The target was an Abi family protein from Enterobacterales.

Target sequence: MPTTLYSKPYRTPADLINDLKSKKLEFLDEAEAENTLSQISYYHFKIYLHPLLDPASPGGKHYRKDEYFEYGVELYRFDEKLRVLLFGVIARRLC

Starting nanobody, numbered sequentially along the chain: QVQLVESGGGLVQAGGSLRLSCAASGSISSFFAMGWYRQAPGKQRELVAVIATSRTTKYADSVEGRSTISSDNAKNTVYLQLSSLKPEDTAVYYCNALRNFFGRRGPEGDYWGQGTQVTVSS

All structures and binding effects described here came from computer prediction, and none was measured in a laboratory.

The first candidate combined Phe32→Trp in CDR1 with Leu98→Ile, Phe101→Tyr and Phe102→His in CDR3, and it ranked far lower than the start. The original Phe101 had nestled against target Leu52, Tyr71 and Leu75, with Phe102 also on Leu75. Polar groups may have suited this greasy patch poorly, but the candidate could not be placed reliably, leaving the cause open.

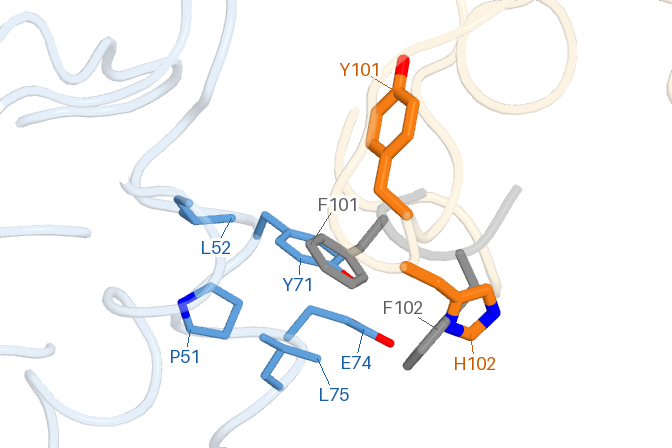
Phe101→Tyr and Phe102→His near target Leu52, Tyr71 and Leu75, with old side chains gray, new ones orange and target residues blue. These views use one predicted model apiece and draw its polar contacts as dashes; the discussion ignores those that don't recur across predictions.

Phe32→Leu with Leu98→Ile was strongly disfavored by the calculation. Phe32 had lain against target Leu28, Glu70 and Tyr71, and Leu98 against Tyr68. Removing a ring and moving a branch point could each have spoiled the fit, though no dependable complex emerged to show it.

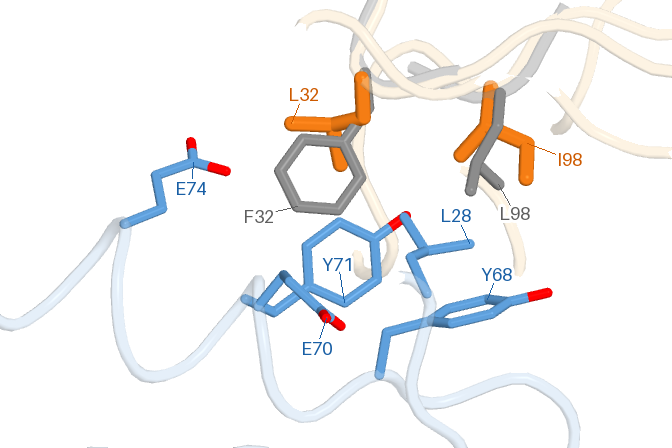
Phe32→Leu and Leu98→Ile, overlaid on the earlier pose, near target Leu28, Tyr68 and Tyr71.

For Lys58→Met in CDR2 with Phe102→His, the predicted effect was strongly negative. Lys58 had donated a hydrogen bond to the backbone of target Phe27, which methionine's side chain cannot do, and histidine offered a more polar ring to target Leu75. The binding position became uncertain.

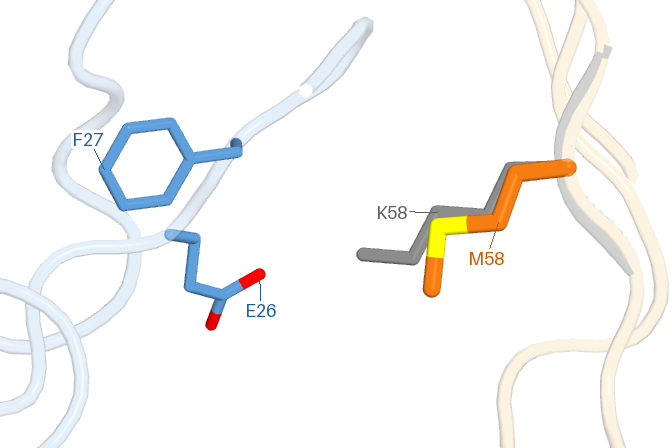
Lys58→Met, overlaid on the earlier pose, near target Glu26 and Phe27.

The candidate carrying Leu98→Lys and Asn100→Pro was predicted to bind more tightly and became the best design so far. Lysine kept leucine's contact with target Tyr68, while proline only grazed Tyr71 and Glu74, the latter formerly asparagine's partner. Binder Arg104 took over the salt bridge to target Glu67 from Arg105, lost its hydrogen bonds to Asp66 and Tyr71, and approached the like-charged Arg64. Proline may have stiffened CDR3 in a useful shape, but neither substitution was tested alone.

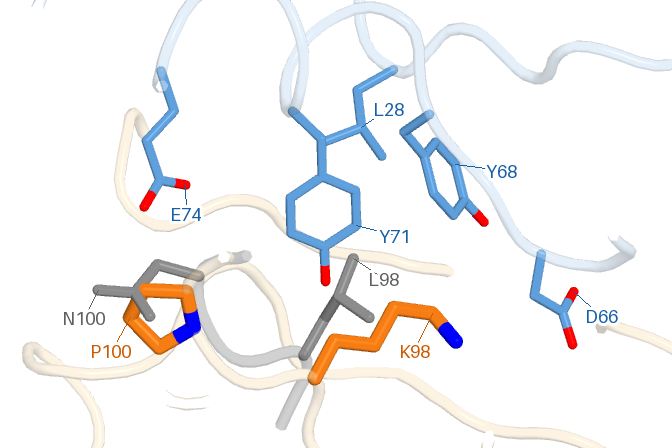
Leu98→Lys and Asn100→Pro near target Asp66, Tyr68, Tyr71 and Glu74.

Ser54→Thr in CDR2, together with Phe102→Leu, Gly103→Glu and Gly109→Tyr in CDR3, ranked higher again, and all four were carried forward. Leu102 covered target Leu75 and Phe78 as phenylalanine had, and added a backbone hydrogen bond to Glu74. Tyr109 brushed target Arg64 and Glu67, while positions 54 and 103 still made no lasting contact. The new hydrogen bond was a plausible contributor, although binder Arg99 lost its own to target Tyr71.

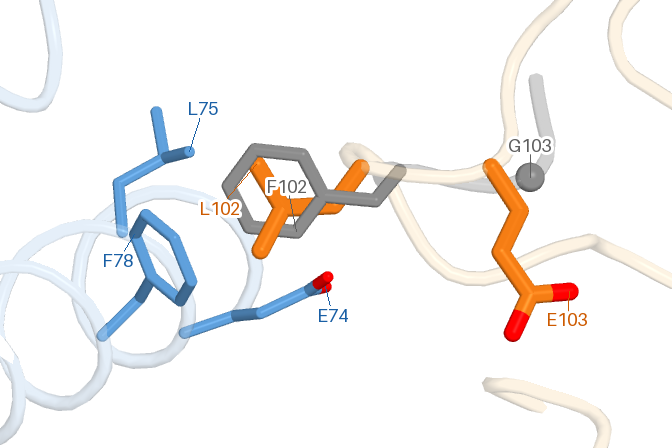
Phe102→Leu and Gly103→Glu near target Glu74, Leu75 and Phe78.

Phe32→Trp with Arg104→Asn was predicted to bind much more weakly than this new best design. Tryptophan retained phenylalanine's contacts and added a hydrogen bond to target Glu74. The short, neutral Asn104, however, gave up arginine's salt bridge to target Glu67 and its contact with Tyr71, and binder Phe101 slipped off target Pro51 and Leu52. These losses apparently outweighed the added bond.

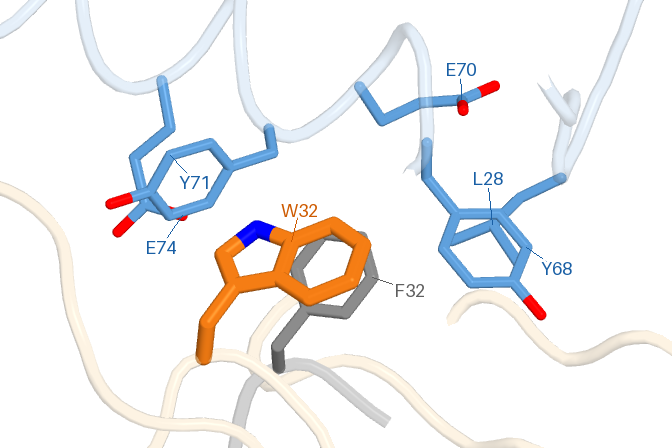
Phe32→Trp near target Leu28, Tyr68, Glu70, Tyr71 and Glu74.

The calculation strongly disfavored Lys58→Gly with Arg104→Lys. Glycine removed the side chain that had reached target Glu26 and the Phe27 backbone. Lysine preserved the charge at 104 but lacked arginine's flat, multi-donor tip for engaging target Glu67 and Tyr71. Without a trustworthy complex, the two effects could not be separated.

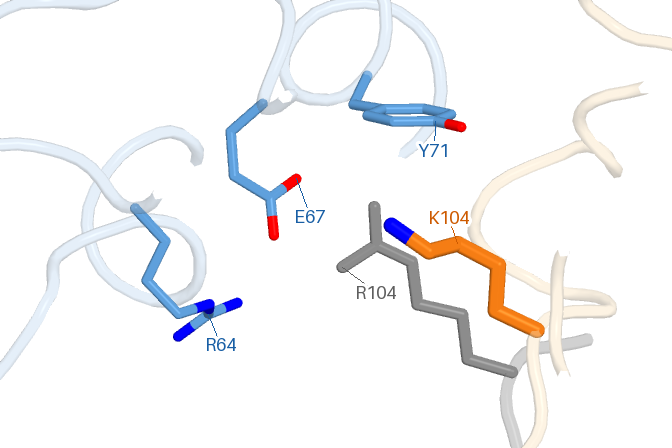
Arg104→Lys near target Arg64, Glu67 and Tyr71.

Pairing Thr56→Arg in CDR2 with Lys98→Gly gave a candidate that ranked far lower. Thr56 had rested on target Asp29, and Lys98 on Tyr68. Arginine might have seemed a match for the nearby acid, but it added bulk, while glycine stripped away a contacting side chain. No reliable docking resulted.

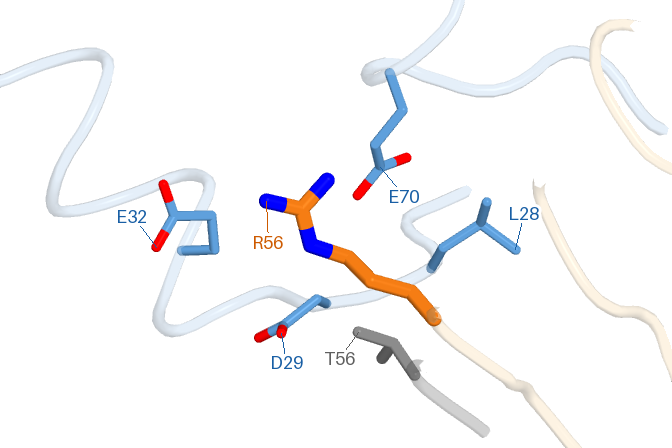
Thr56→Arg near target Leu28, Asp29, Glu32 and Glu70.

Lys98→Ile with Phe101→Tyr also had a large negative predicted effect, with no settled placement on the target. Isoleucine replaced the long, flexible chain beside target Tyr68 with a short, branched one. Tyrosine brought a hydroxyl toward the nonpolar Pro51, Leu52 and Leu75 of the target, where it may have lacked a partner.

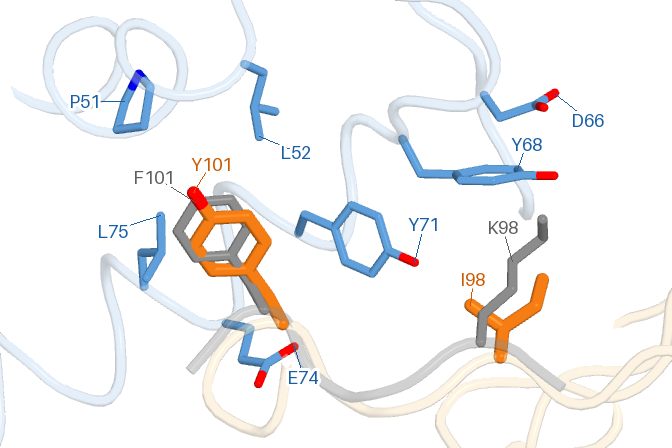
Lys98→Ile and Phe101→Tyr near target Pro51, Leu52, Tyr68, Tyr71 and Leu75.

A candidate with Phe32→Pro, Thr56→Ile, Lys98→Tyr and Arg99→His was predicted to bind far more weakly. Its position was too uncertain to assign new contacts. Proline removed the ring that had spanned target Leu28, Tyr68, Glu70 and Tyr71 and may have distorted CDR1, but the other three substitutions could also have contributed.

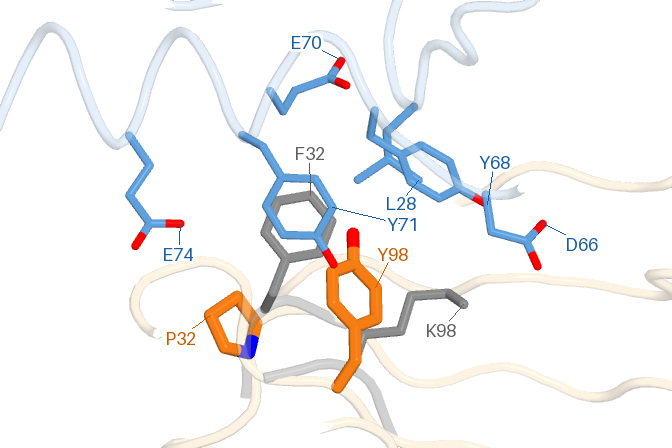
Phe32→Pro and Lys98→Tyr, overlaid on the earlier pose, near target Leu28, Tyr68 and Tyr71.

Leu102→Val with Tyr109→Gly ranked lower. Valine still touched target Phe78 but lost Leu75 and the backbone hydrogen bond to Glu74, suggesting that it fitted this spot less well than leucine. Glycine also gave up tyrosine's light contact with target Arg64 and Glu67.

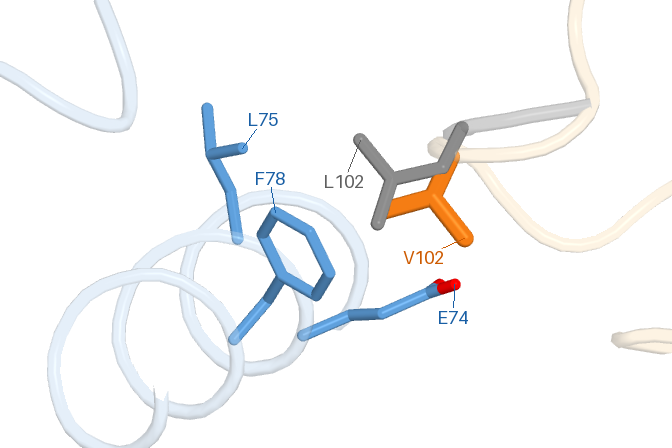
Leu102→Val near target Glu74, Leu75 and Phe78.

The predicted effect of Lys58→Pro with Arg99→Tyr was negative. Tyr99 restored the backbone hydrogen bond to target Tyr71, but proline lost both the salt bridge to target Glu26 and the hydrogen bond to Phe27. Losing that CDR2 anchor probably cost more than CDR3 gained.

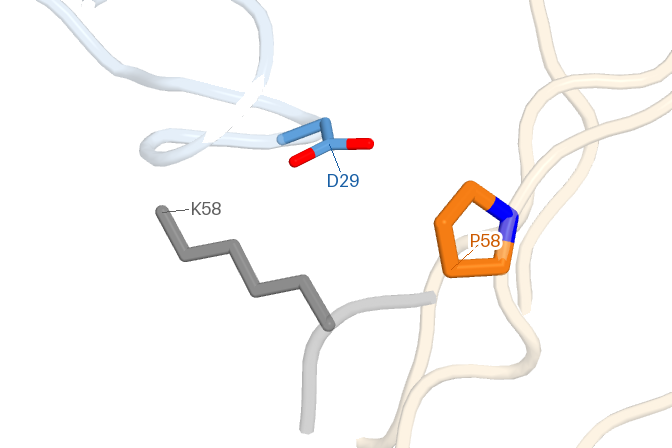
Lys58→Pro near target Asp29, with the old binder overlaid on the new pose.

Four CDR3 substitutions, Arg99→Ala, Phe101→Ile, Arg104→Val and Tyr109→Arg, were together strongly disfavored. Ile101 no longer reached target Pro51 and Leu52, and Val104 lost steady contact altogether. Arg109 picked up the salt bridge to target Glu67, though close to the positive Arg64, and Ala99 bonded to Tyr71 through its backbone. Those gains evidently did not make up for the losses.

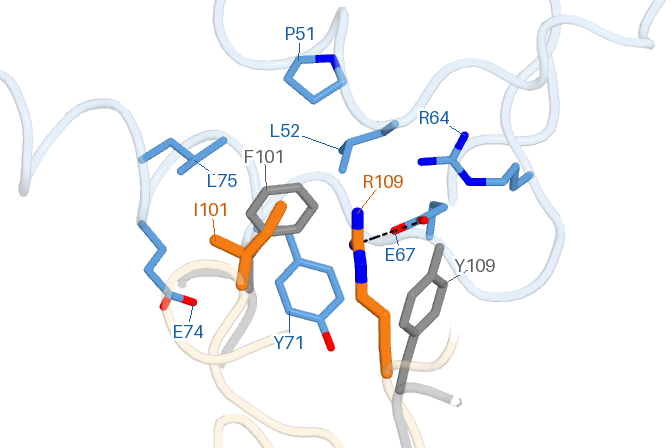
Phe101→Ile and Tyr109→Arg near target Pro51, Leu52, Arg64 and Glu67.

With Arg99→Phe, Pro100→Asn, Leu102→Phe and Glu108→Asp, the binder was predicted to bind more weakly. Phe99 and Asn100 only skimmed target Tyr71, and Asp108 stayed clear. Phe102 kept target Phe78 but lost Leu75, and both it and Phe101 lost their backbone bonds to Glu74. Because Phe102 had reached Leu75 in earlier designs, a shift of the loop seemed likelier than a simple clash.

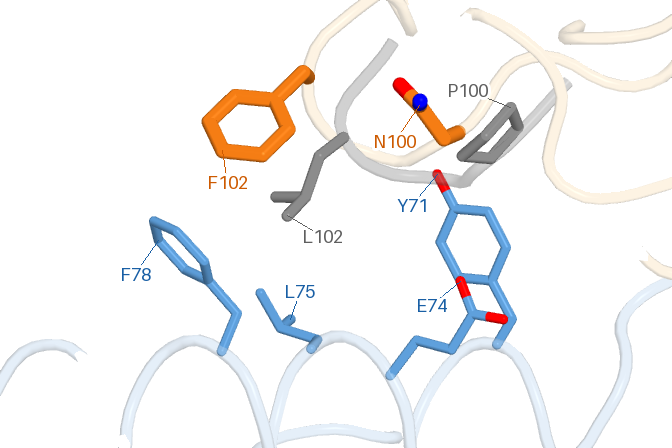
Pro100→Asn and Leu102→Phe near target Tyr71, Glu74, Leu75 and Phe78.

Arg99→Leu with Phe101→Trp was disfavored by the calculation. Leu99 formed the backbone hydrogen bond to target Tyr71, but tryptophan lost target Leu52, and neighboring Leu102 let go of target Glu74 and Leu75. The larger ring may have pushed the loop tip out of place.

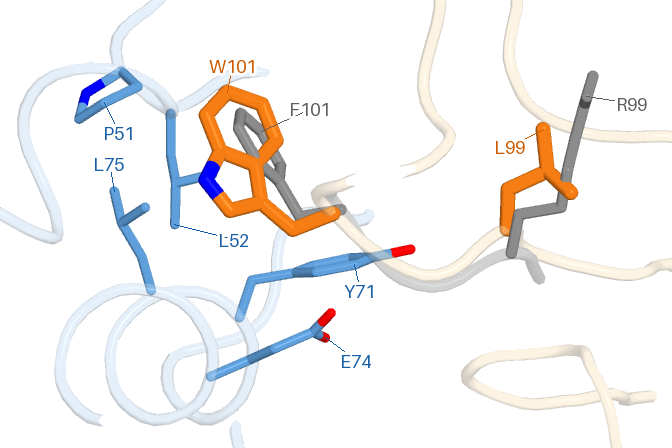
Arg99→Leu and Phe101→Trp near target Pro51, Leu52, Tyr71 and Leu75.

Arg99→Leu with Pro107→Gly ranked higher and became the best design so far. Leu99 again bonded to target Tyr71 through its backbone, while position 107 made no steady contact before or after. Binder Lys98 gained a salt bridge to target Asp66, framework Arg45 a backbone hydrogen bond to Lys65, and Thr56 a contact with Leu28. Glycine may have let CDR3 relax, and sharing Leu99 with the previous candidate suggested that the accompanying substitution mattered.

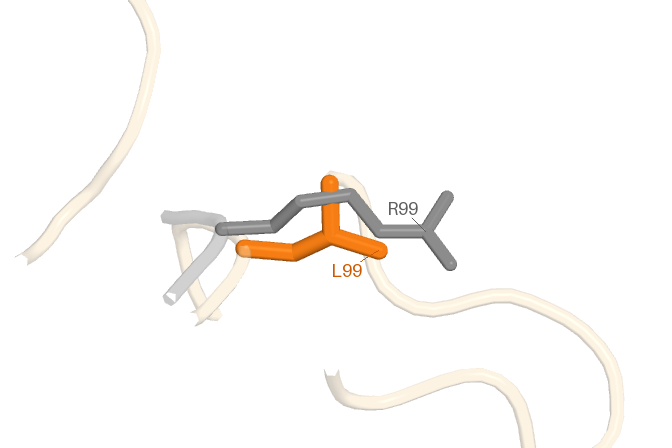
Arg99→Leu, with no target residue near enough to be drawn.

Phe32→Tyr with Val50→Ile in CDR2 was predicted to bind much more weakly. Both residues still met target Leu28, but Tyr32 lost Tyr68, and the binder's framework Tyr37 and Arg45 lost their hydrogen bonds to target Asp66 and Lys65. Even these small additions of bulk may have tilted the nanobody.

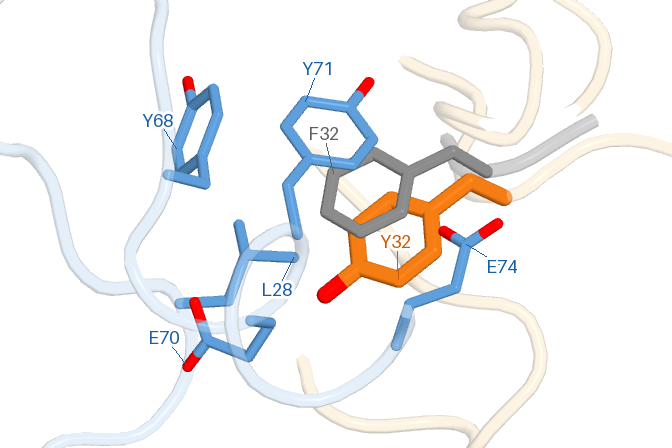
Phe32→Tyr near target Leu28, Tyr68, Glu70 and Tyr71.

For Leu102→Arg with Arg104→Trp, the predicted effect was strongly negative. Arg102 lost hold of target Glu74, Leu75 and Phe78, as might be expected of a charge on a largely hydrophobic patch. Trp104 kept a hydrogen bond to target Tyr71 and reached Leu75, but could not form the Glu67 salt bridge. Polar contacts around target Asp66 also rearranged.

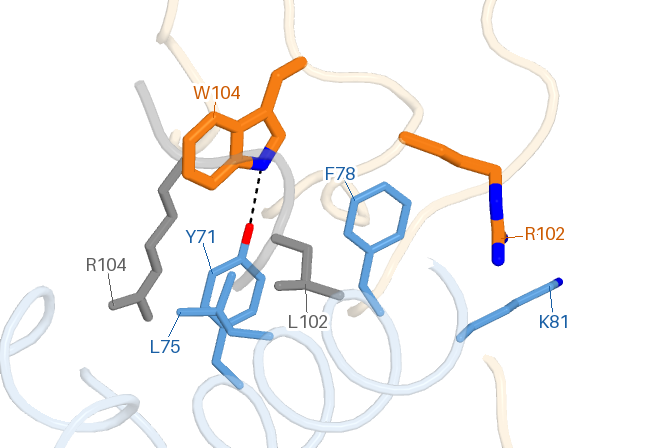
Leu102→Arg and Arg104→Trp near target Tyr71, Leu75, Phe78 and Lys81, with the old binder overlaid on the new pose.

Phe32→Asn with Val50→Phe ranked far lower and yielded no credible complex. Both original residues had leaned on target Leu28. Asparagine probably covered that surface poorly, and a ring at 50 may have crowded it.

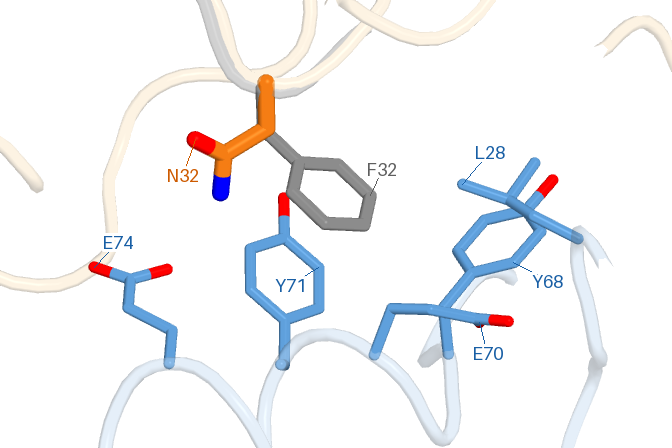
Phe32→Asn, overlaid on the earlier pose, near target Leu28, Tyr68 and Tyr71.

The best design overall carried Ser54→Thr, Leu98→Lys, Arg99→Leu, Asn100→Pro, Phe102→Leu, Gly103→Glu, Pro107→Gly and Gly109→Tyr. It was predicted to bind much more tightly than the start, through a confidently modelled interface.

Final sequence: QVQLVESGGGLVQAGGSLRLSCAASGSISSFFAMGWYRQAPGKQRELVAVIATTRTTKYADSVEGRSTISSDNAKNTVYLQLSSLKPEDTAVYYCNAKLPFLERRGGEYDYWGQGTQVTVSS

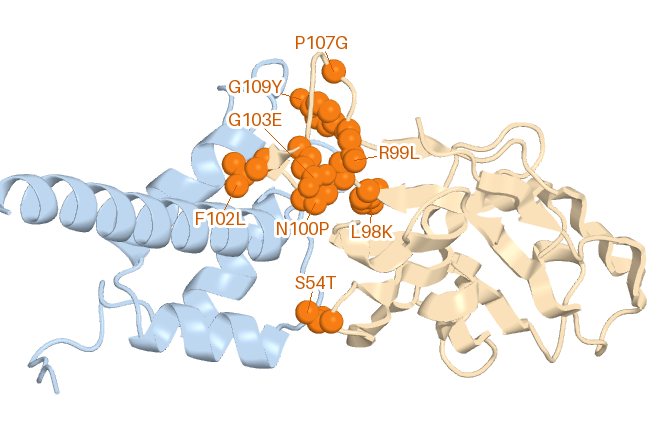
The final complex, with the target pale blue, the binder pale orange and side chains that differ from the start shown as orange spheres.

Against this target, the predictions favored well-fitted nonpolar side chains at the center of the interface: Phe32 across target Leu28, Tyr68, Glu70 and Tyr71, a small Val50 beside Leu28, Phe101 against Pro51, Leu52, Tyr71 and Leu75, and Leu102 on Leu75 and Phe78. They favored a CDR3 shape that allowed backbone hydrogen bonds from binder positions 99, 101 and 102 to target Tyr71 and Glu74, seen with Pro100 and Gly107 in place. Around the rim they favored long, positive side chains, with binder Lys58, Lys98 and Arg104 paired to target Glu26, Asp66 and Glu67 respectively. Candidates that resized the rings at 32 or 101, made 102 polar, or replaced Lys58 or Arg104 all ranked lower. The predictions therefore argued against such changes, though each was tested only alongside other substitutions.